A binder for this site has to cover exposed hydrophobic side chains while also accommodating the acidic residues, polar groups and loop backbone that lie among them. Covering nonpolar surface is generally favorable, but any polar group buried along with it loses its hydrogen bonds to water. The site belongs to a putative restriction endonuclease domain-containing protein from Cyanophyceae, and the binder was a nanobody (VHH).

Target sequence, possibly a single domain of the protein: MIIGNQTMTTTQVQKLTFDNFLEQCPETGIYEFVKGEIVEVRATRNHDDVANLLLFCFNDEIRRLNLNLVVTNTAVIKTVTKDGLEQGRNPDVSVIDRTIWRSNRSDYNALEVPIQLAVEVTSTNWEDDYVDKLEEYQRLGISEYWIVDYLAIASRAYLGNPKIPTIFVYCLDEKSQYQKTQFRGTDRIISPTFSELSLTAEQVLNA

Starting nanobody: EVQLVESGGGLVQAGGSLRLSCVASGIGFGMVTTAWYRQPPGNERDWVATITAGSTFYADSVKGRFTVSRDNAKNTLYLQMNSLEPEDTATYYCWDFLRLIWGQGTLVTVSS

The predicted pose of the binder on its target:
């Protein structure tokens, strides 16, 4: 069911391209490009506390081990749906090869090549993280994808019974398919990108 | 234990071409997301090109001159380098994003 435009009788509306999105994106705020439209992303302080904890923890690890990575929360990643629609996603935390980050000619912080690790922290729009973004990131070839469901907000189909806060880590296998692991409570989070990471699920989930 | 072995480097005059290979050996997977990097003498490593299951990506400095490809039956990644310039002189490495491993590299020298 299409909401908001149900009275519209025309069959064609001019949609923006990804380049149009980059040119037209407002200078303040955080935006994504979804199905030809610019969509503002808003987060609560609790959401930001969780995302920022991971950003700082990843950056500490990068510096401690002198890894050739950068971490940011403002990168726009170009993805493509199974139907060929170009999307602009802004993961809550992005871990990117430092050489790739510095080599692109774009001044817009937009990336078309897969990044090393993406994190989505759930919000009321949690289904996007588990379904659409997961499919898009897998298709692009992002090696590692985290869904941090600190609210236990997803349905029981994803969280089980009872629903409790969970971190899901998806890693690409040799067939370009995500393989899921999950971490809860005092579990130490296992990240191939950050193999020495000393961080438990509850440290992130209770940030 | 997977190993990546690059080959095909050598000396070539500016304007020439070379084709590099990176062969994966060990436990029998095909390559999924892999990349070519290069390290010019005395400089930091640069990204060159990435290939995924469905797409290829290139650094601006090599677009239109270099082509990354692979042959899954041979577990081999290729880099076709055309219109070579002296600035392309570097040791070229392949990188496997899944297994987080580097090859040992192959040297390409482009003379003017």
């Amino acid at each position: 069911m299409i909401i908001g435009n149900q009275t519209m009788t025309t069959t064609q509306v001019q949609k923006l391209t990804f380049d149009n999105f980059l040119e037209q994106c407002p200078e303040t705020g955080i935006y994504e490009f979804v199905k030809g439209e610019i969509v503002e992303v808003r987060a609560t302080r609790n959401h930001d506390d969780v995302a920022n904890l991971l950003l700082f923890c990843f950056n500490d690890e990068i510096r401690r081990l002198n890894l050739n990575l950068v971490v940011t929360n403002t990168a726009v990643i170009k993805t493509v749906t199974k139907d060929g629609l170009e999307q602009g996603r802004n993961p809550d935390v992005s871990v990117i090869d430092r050489t790739i980050w510095r080599s692109n000619r774009s001044d817009y912080n937009a990336l078309e090549v897969p990044i090393q690790l993406a994190v989505e922290v759930t919000s009321t729009n949690w289904e996007d993280d588990y379904v659409d973004k997961l499919e898009e990131y897998q298709r692009l070839g992002i090696s590692e994808y985290w869904i941090v469901d600190y609210l236990a907000i997803a349905s029981r189909a994803y969280l089980g019974n009872p629903k409790i806060p969970t971190i899901f880590v998806y890693c690409l296998d040799e067939k370009s398919q995500y393989q899921k692991t999950q971490f809860r409570g005092t579990d130490r989070i296992i990240s191939p990108t950050f193999s020495e990471l000393s961080l438990t699920a509850e440290q992130v989930l209770n940030a | 234990e997977v190993q990546l072995v690059e080959s095909g480097g050598g000396l070539v005059q500016a304007g020439g071409s070379l084709r590099l290979s990176c062969v994966a050996s060990g436990i029998g997977f095909g390559m999924v997301t892999t990349a070519w990097y290069r390290q010019p003498p005395g400089n930091e490593r640069d990204w060159v090109a990435t290939i995924t299951a469905g797409s290829t990506f290139y650094a601006d400095s090599v677009k239109g001159r270099f082509t990354v490809s692979r042959d899954n039956a041979k577990n081999t990644l290729y880099l076709q380098m055309n219109s070579l310039e002296p600035e392309d002189t570097a040791t070229y490495y392949c990188w496997d994003f899944l297994r987080l491993i580097w090859g040992q590299g192959t040297l390409v020298t482009v003379s003017s």

All structures and outcomes here were predicted computationally, and none was checked by experiment. Residues are numbered sequentially along each chain, not by an antibody scheme. Each variant was made from, and compared with, the best design at that point, called the parent sequence.

## Variant 1: glutamine at 97

With glutamine in place of Phe97 in CDR3, the nanobody was expected to be a stronger binder. The phenylalanine had rested against target Gln116, whereas the glutamine formed a hydrogen bond to target Ser143. An amide probably suited these polar neighbors better than an aromatic ring did. The replacement was carried forward.

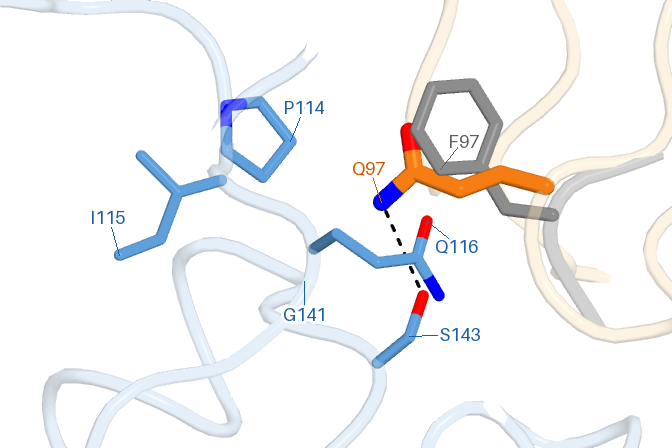
Glutamine (orange) in place of Phe97 (gray), with target residues including Gln116 and Ser143 in blue. Throughout, dashed lines are the polar contacts of just the one model drawn; the description keeps to bonds found in a majority of the models.

## Variant 2: tryptophan at 33

Tryptophan in place of Thr33 in CDR1 was expected to give a much weaker binder. The threonine had only grazed target Pro114 and Gly141, and with tryptophan the complex could not be modelled reliably. The indole may have been too large for the space, although no dependable contacts were available to confirm this.

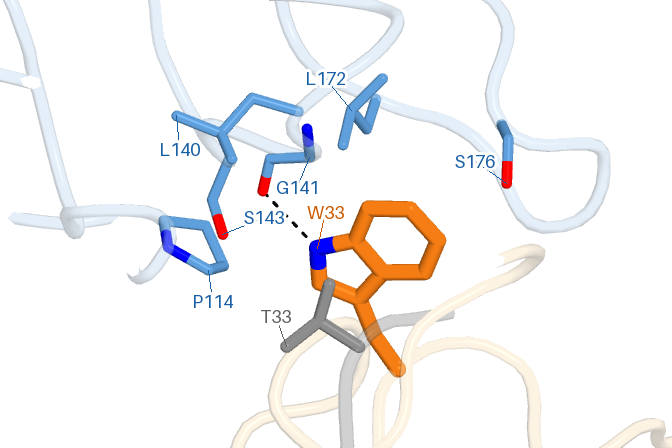
Tryptophan in place of Thr33, with target Pro114, Gly141 and Leu172.

## Variant 3: valine at 33

Valine in place of Thr33 yielded a design predicted to bind more strongly, and it became the parent sequence. Unlike threonine, valine sat firmly against target Gly141. The two side chains are similar in size, so exchanging a hydroxyl for a methyl probably improved nonpolar contact without crowding. Other CDR1 contacts changed too: binder Phe29 and Val32 gained contact with target Glu174 and Ser176, respectively, while binder Met31 lost its backbone hydrogen bond to Glu174.

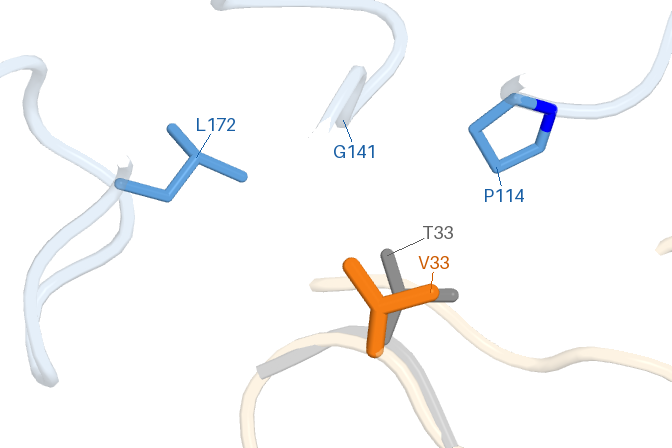
Valine in place of Thr33, with target Pro114, Gly141 and Leu172.

## Variant 4: methionine at 100

A stronger binder was expected from methionine in place of Leu100 in CDR3. Leucine had lain against target Thr193, and methionine kept that contact while also reaching target Gln116. Its longer, flexible side chain seemed able to span the two. Although binder Phe29 lost its contact with target Glu174, the replacement was kept alongside Gln97 and Val33.

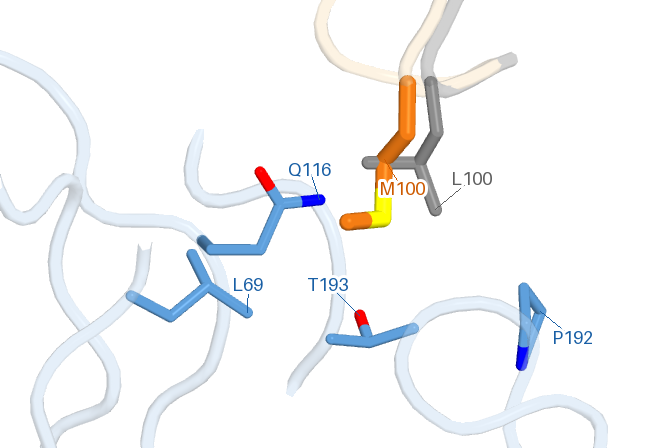
Methionine in place of Leu100, with target Gln116 and Thr193.

## Variant 5: arginine at 98

Arginine in place of Leu98 in CDR3 left the expected binding about the same. Leucine's hydrophobic contact with target Leu172 gave way to a hydrogen bond to that residue's backbone and a contact with target Asp173. Binder Gln97 also gained a hydrogen bond to the backbone of target Gly141. These polar gains may only have offset the lost packing, and the parent sequence kept leucine.

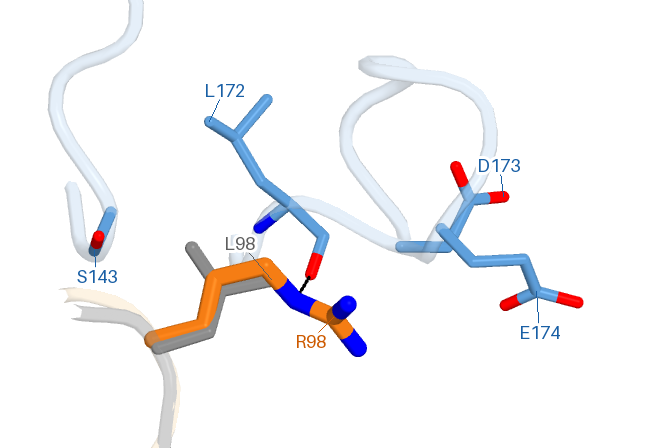
Arginine in place of Leu98, with target Leu172 and Asp173.

## Variant 6: methionine at 52

The variant with methionine in place of Thr52 in CDR2 was expected to be a far weaker binder. Threonine had touched target Pro114, while methionine lay against target Gly141 instead. In CDR3, Gln97 lost a backbone hydrogen bond to target Gln116, and Met100 lost its contact with the same residue. The longer side chain may have disturbed the nanobody's seating, and a new salt bridge from binder Glu44 to target Arg102 did not compensate.

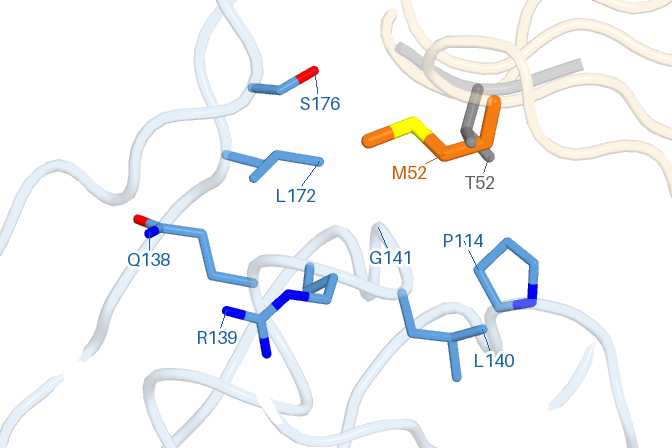
Methionine in place of Thr52, with target Pro114, Leu140 and Gly141.

## Variant 7: threonine at 30

With threonine in place of Gly30 in CDR1, predicted binding was essentially unchanged. Glycine had hardly reached target Glu174, whereas threonine lay against it and formed a hydrogen bond. A carboxylate on a loop is often well solvated already, which could explain why the new bond added so little. Glycine stayed.

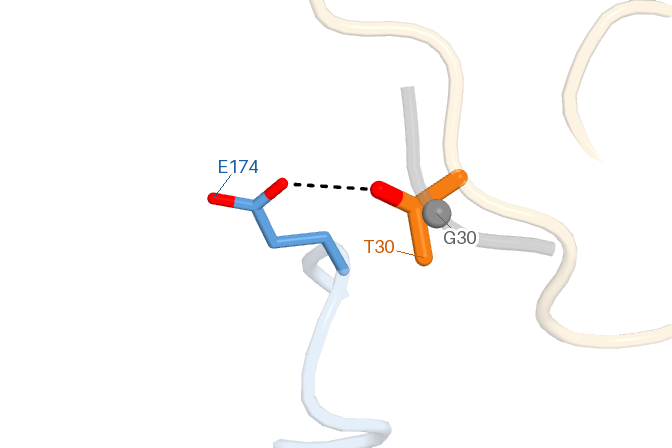
Threonine in place of Gly30, with target Glu174.

## Variant 8: asparagine at 97

Asparagine in place of Gln97 was expected to make the nanobody a weaker binder. In the parent sequence, the glutamine by now had hydrogen bonds to target Ser143 and the backbone of target Ile115, along with packing and a backbone hydrogen bond to target Gln116. Asparagine only brushed Gln116 and Ser143. It carries the same amide on a side chain one carbon shorter, which suggested that reach mattered.

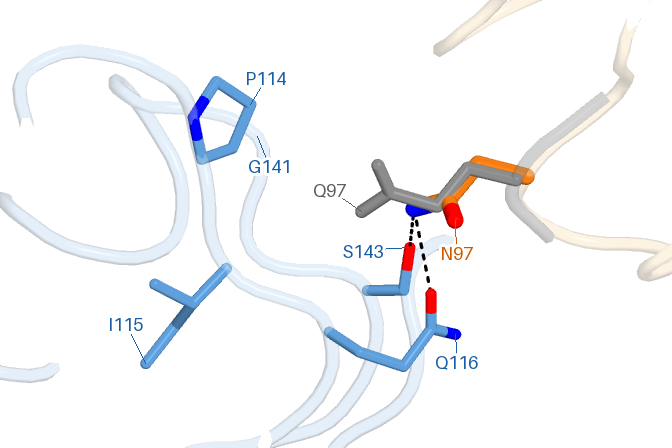
Asparagine in place of Gln97, with target Ile115, Gln116 and Ser143.

## Variant 9: lysine at 100

For lysine in place of Met100, the prediction was a much weaker binder. Methionine's contacts with target Gln116 and Thr193 were exchanged for a hydrogen bond to the backbone of target Pro192. Binder Gln97 also lost its hydrogen bonds to target Ile115 and Gln116. Lysine is long and flexible too, so its charged tip was the likely problem where leucine and methionine had both packed.

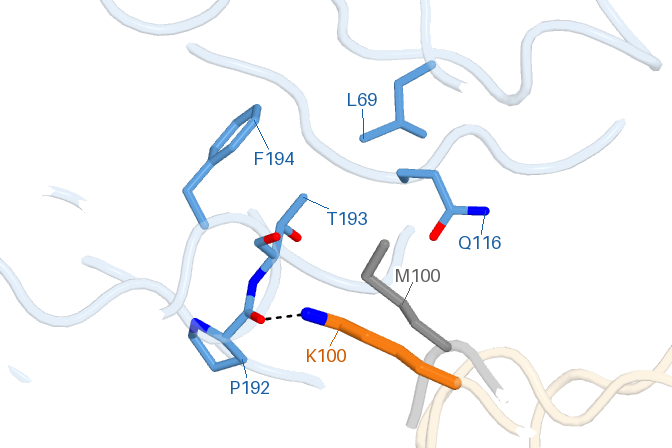
Lysine in place of Met100, with target Gln116, Pro192 and Thr193.

## Variant 10: leucine at 97

Expected binding was far weaker with leucine in place of Gln97. Leucine touched target Pro114, Gln116 and Ser143 but made none of glutamine's hydrogen bonds. The nanobody also shifted on the target, and its framework Tyr37 left target Asp97 and Thr99 for target Ile100. Covering polar groups without offering them partners probably contributed to the loss.

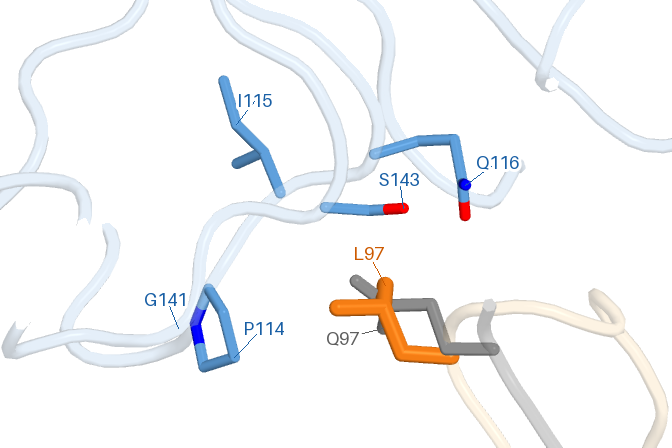
Leucine in place of Gln97, with target Pro114, Gln116 and Ser143.

## Variant 11: phenylalanine at 31

Phenylalanine in place of Met31 in CDR1 gave a variant expected to bind about as well as the parent sequence. Methionine had only a glancing contact with target Glu174, and phenylalanine made no consistent contact at all. This side chain apparently contributed little to the interface, and the replacement was not kept.

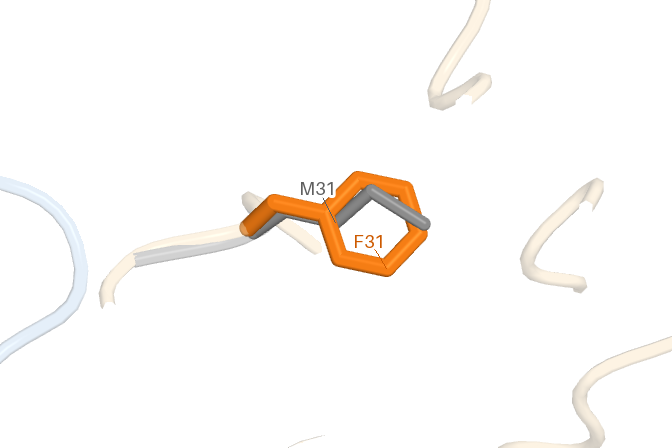
Phenylalanine in place of Met31, with no target residue close enough to be drawn.

## Variant 12: tryptophan at 52

With tryptophan in place of Thr52, the design was expected to be a much weaker binder. Tryptophan kept threonine's contact with target Pro114, added target Leu140, Gly141 and Ser176, and hydrogen bonded to the backbone of target Arg139 and Leu140. Binder Met31 gained contacts as well. However, binder Val32 came away from target Glu174 and Ser176, and binder Tyr37 from target Thr99. Making room for the large ring may have cost more than its contacts returned.

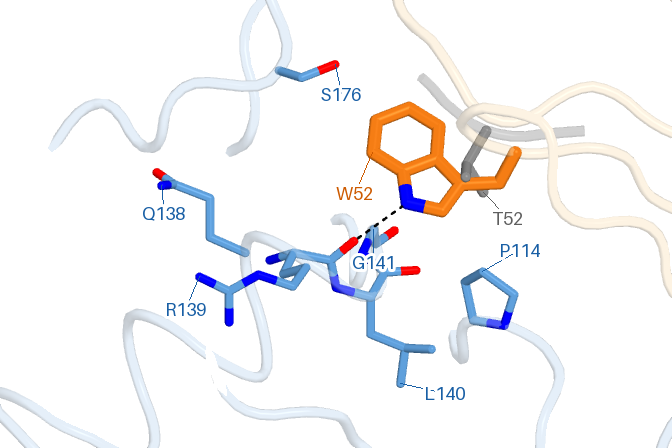
Tryptophan in place of Thr52, with target Pro114, Arg139, Leu140 and Gly141.

## Variant 13: tryptophan at 57

Tryptophan in place of Phe57 in CDR2 made no appreciable difference to predicted binding. Both rings covered target Glu112, Val113, Pro114 and Leu140. Tryptophan added a hydrogen bond to the Glu112 backbone, but binder Thr52 lost its contact with Pro114, and the two changes may have cancelled. Phenylalanine was retained.

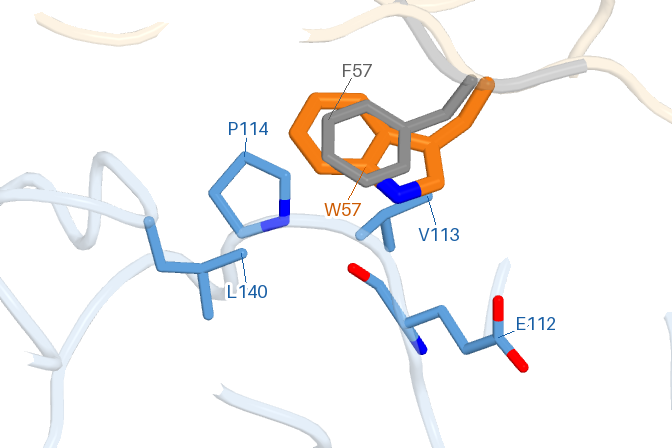
Tryptophan in place of Phe57, with target Glu112, Val113, Pro114 and Leu140.

## Variant 14: asparagine at 52

Asparagine in place of Thr52 was expected to produce a weaker binder. Threonine's contact with target Pro114 was traded for a hydrogen bond to the backbone of target Leu140. Binder Val33 and Trp47 gained contacts, but target Gln116 lost both its backbone hydrogen bond with binder Gln97 and its contact with binder Met100. Together with the methionine and tryptophan results, this suggested that compact, branched threonine best preserved the surrounding fit.

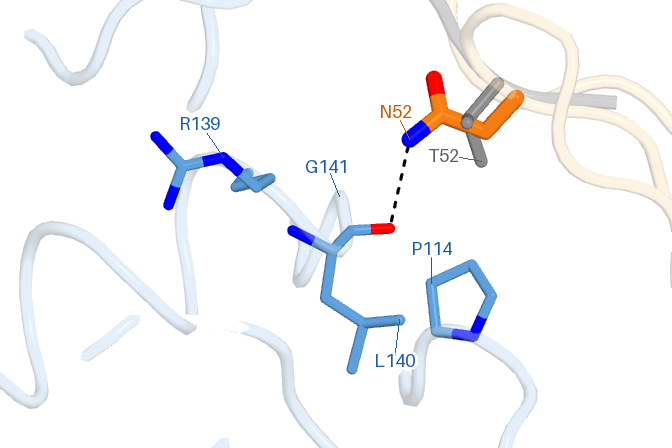
Asparagine in place of Thr52, with target Pro114 and Leu140.

## Variant 15: glutamine at 98

The nanobody with glutamine in place of Leu98 was expected to be about as strong a binder as the parent sequence, which was kept. It gave up contact with target Leu172 and formed a hydrogen bond to target Ser143. As with arginine, a polar interaction seemed to substitute roughly evenly for a hydrophobic one.

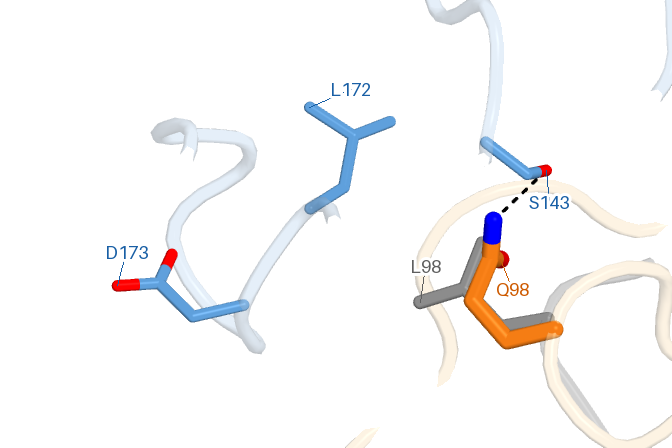
Glutamine in place of Leu98, with target Ser143 and Leu172.

## Variant 16: serine at 30

Serine in place of Gly30 left predicted binding much as it was, and was not carried forward. Serine rested against target Glu174, which glycine had only skimmed. As with threonine, closer contact with this glutamate appeared to bring little benefit.

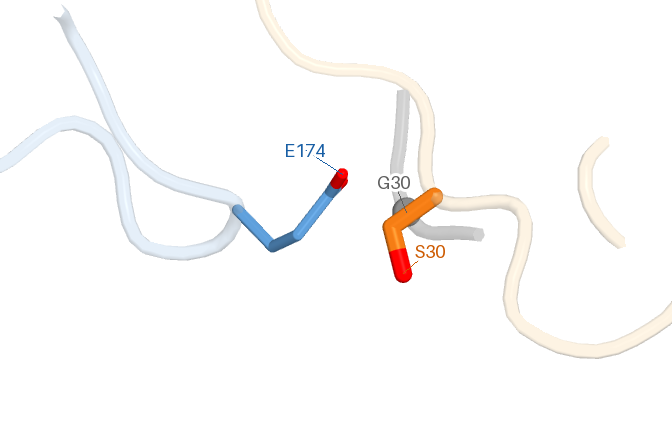
Serine in place of Gly30, with target Glu174.

## Variant 17: lysine at 97

Lysine in place of Gln97 was expected to give a far weaker binder. Glutamine had hydrogen bonded to target Ile115, Gln116 and Ser143, but the lysine variant could not be placed on the target with confidence, so its contacts offered no explanation. Plausibly, a charged side chain that cannot accept hydrogen bonds was a poor substitute for the neutral amide.

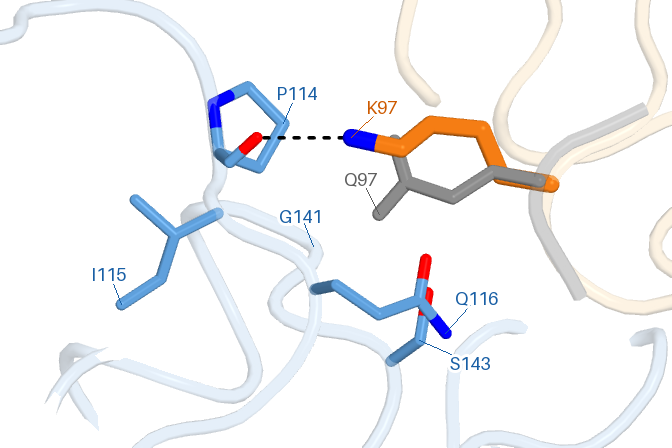
Lysine in place of Gln97, with target Ile115, Gln116 and Ser143.

## The final design

The best design was variant 4, which combined valine in place of Thr33, glutamine in place of Phe97 and methionine in place of Leu100. It was expected to be a much stronger binder than the starting nanobody, and its interface was modelled with confidence.

Final nanobody: EVQLVESGGGLVQAGGSLRLSCVASGIGFGMVVTAWYRQPPGNERDWVATITAGSTFYADSVKGRFTVSRDNAKNTLYLQMNSLEPEDTATYYCWDQLRMIWGQGTLVTVSS

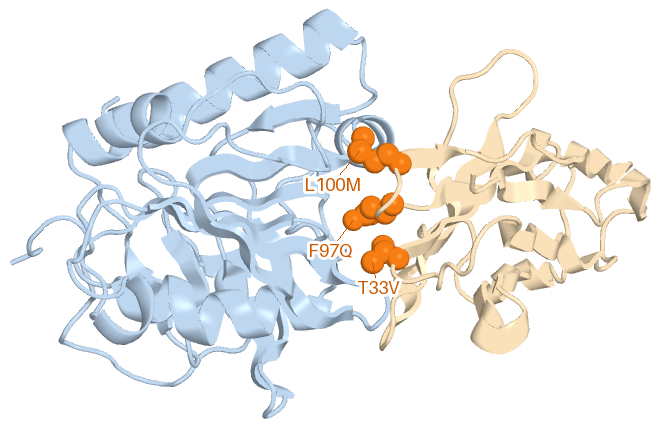
The final complex, with the target in pale blue, the binder in pale orange and the side chains that differ from the start as orange spheres.

## What the predictions favored

In CDR3, the predictions favored glutamine at 97, a neutral amide long enough to hydrogen bond with target Ser143 and the Ile115 backbone. Shorter, nonpolar and positively charged alternatives all did worse. Position 100 was best served by flexible, uncharged methionine spanning target Gln116 and Thr193.

Around target Pro114 and Gly141, compact branched side chains were preferred, with valine at binder position 33 and threonine at 52. Either phenylalanine or tryptophan at 57 covered target Glu112 through Pro114 and Leu140. Binder Val32, Tyr37, Trp47 and Thr50 completed the interface, with Tyr37 hydrogen bonded to target Asp97, but none of these was varied. Binder positions 30, 31 and 98 tolerated the replacements tried without benefiting.

The predictions argued most strongly against bulk at binder positions 33 and 52, lysine at 97 or 100, and leucine at 97. They favored preserving the CDR3 contacts around target Gln116 over adding hydrogen bonds elsewhere.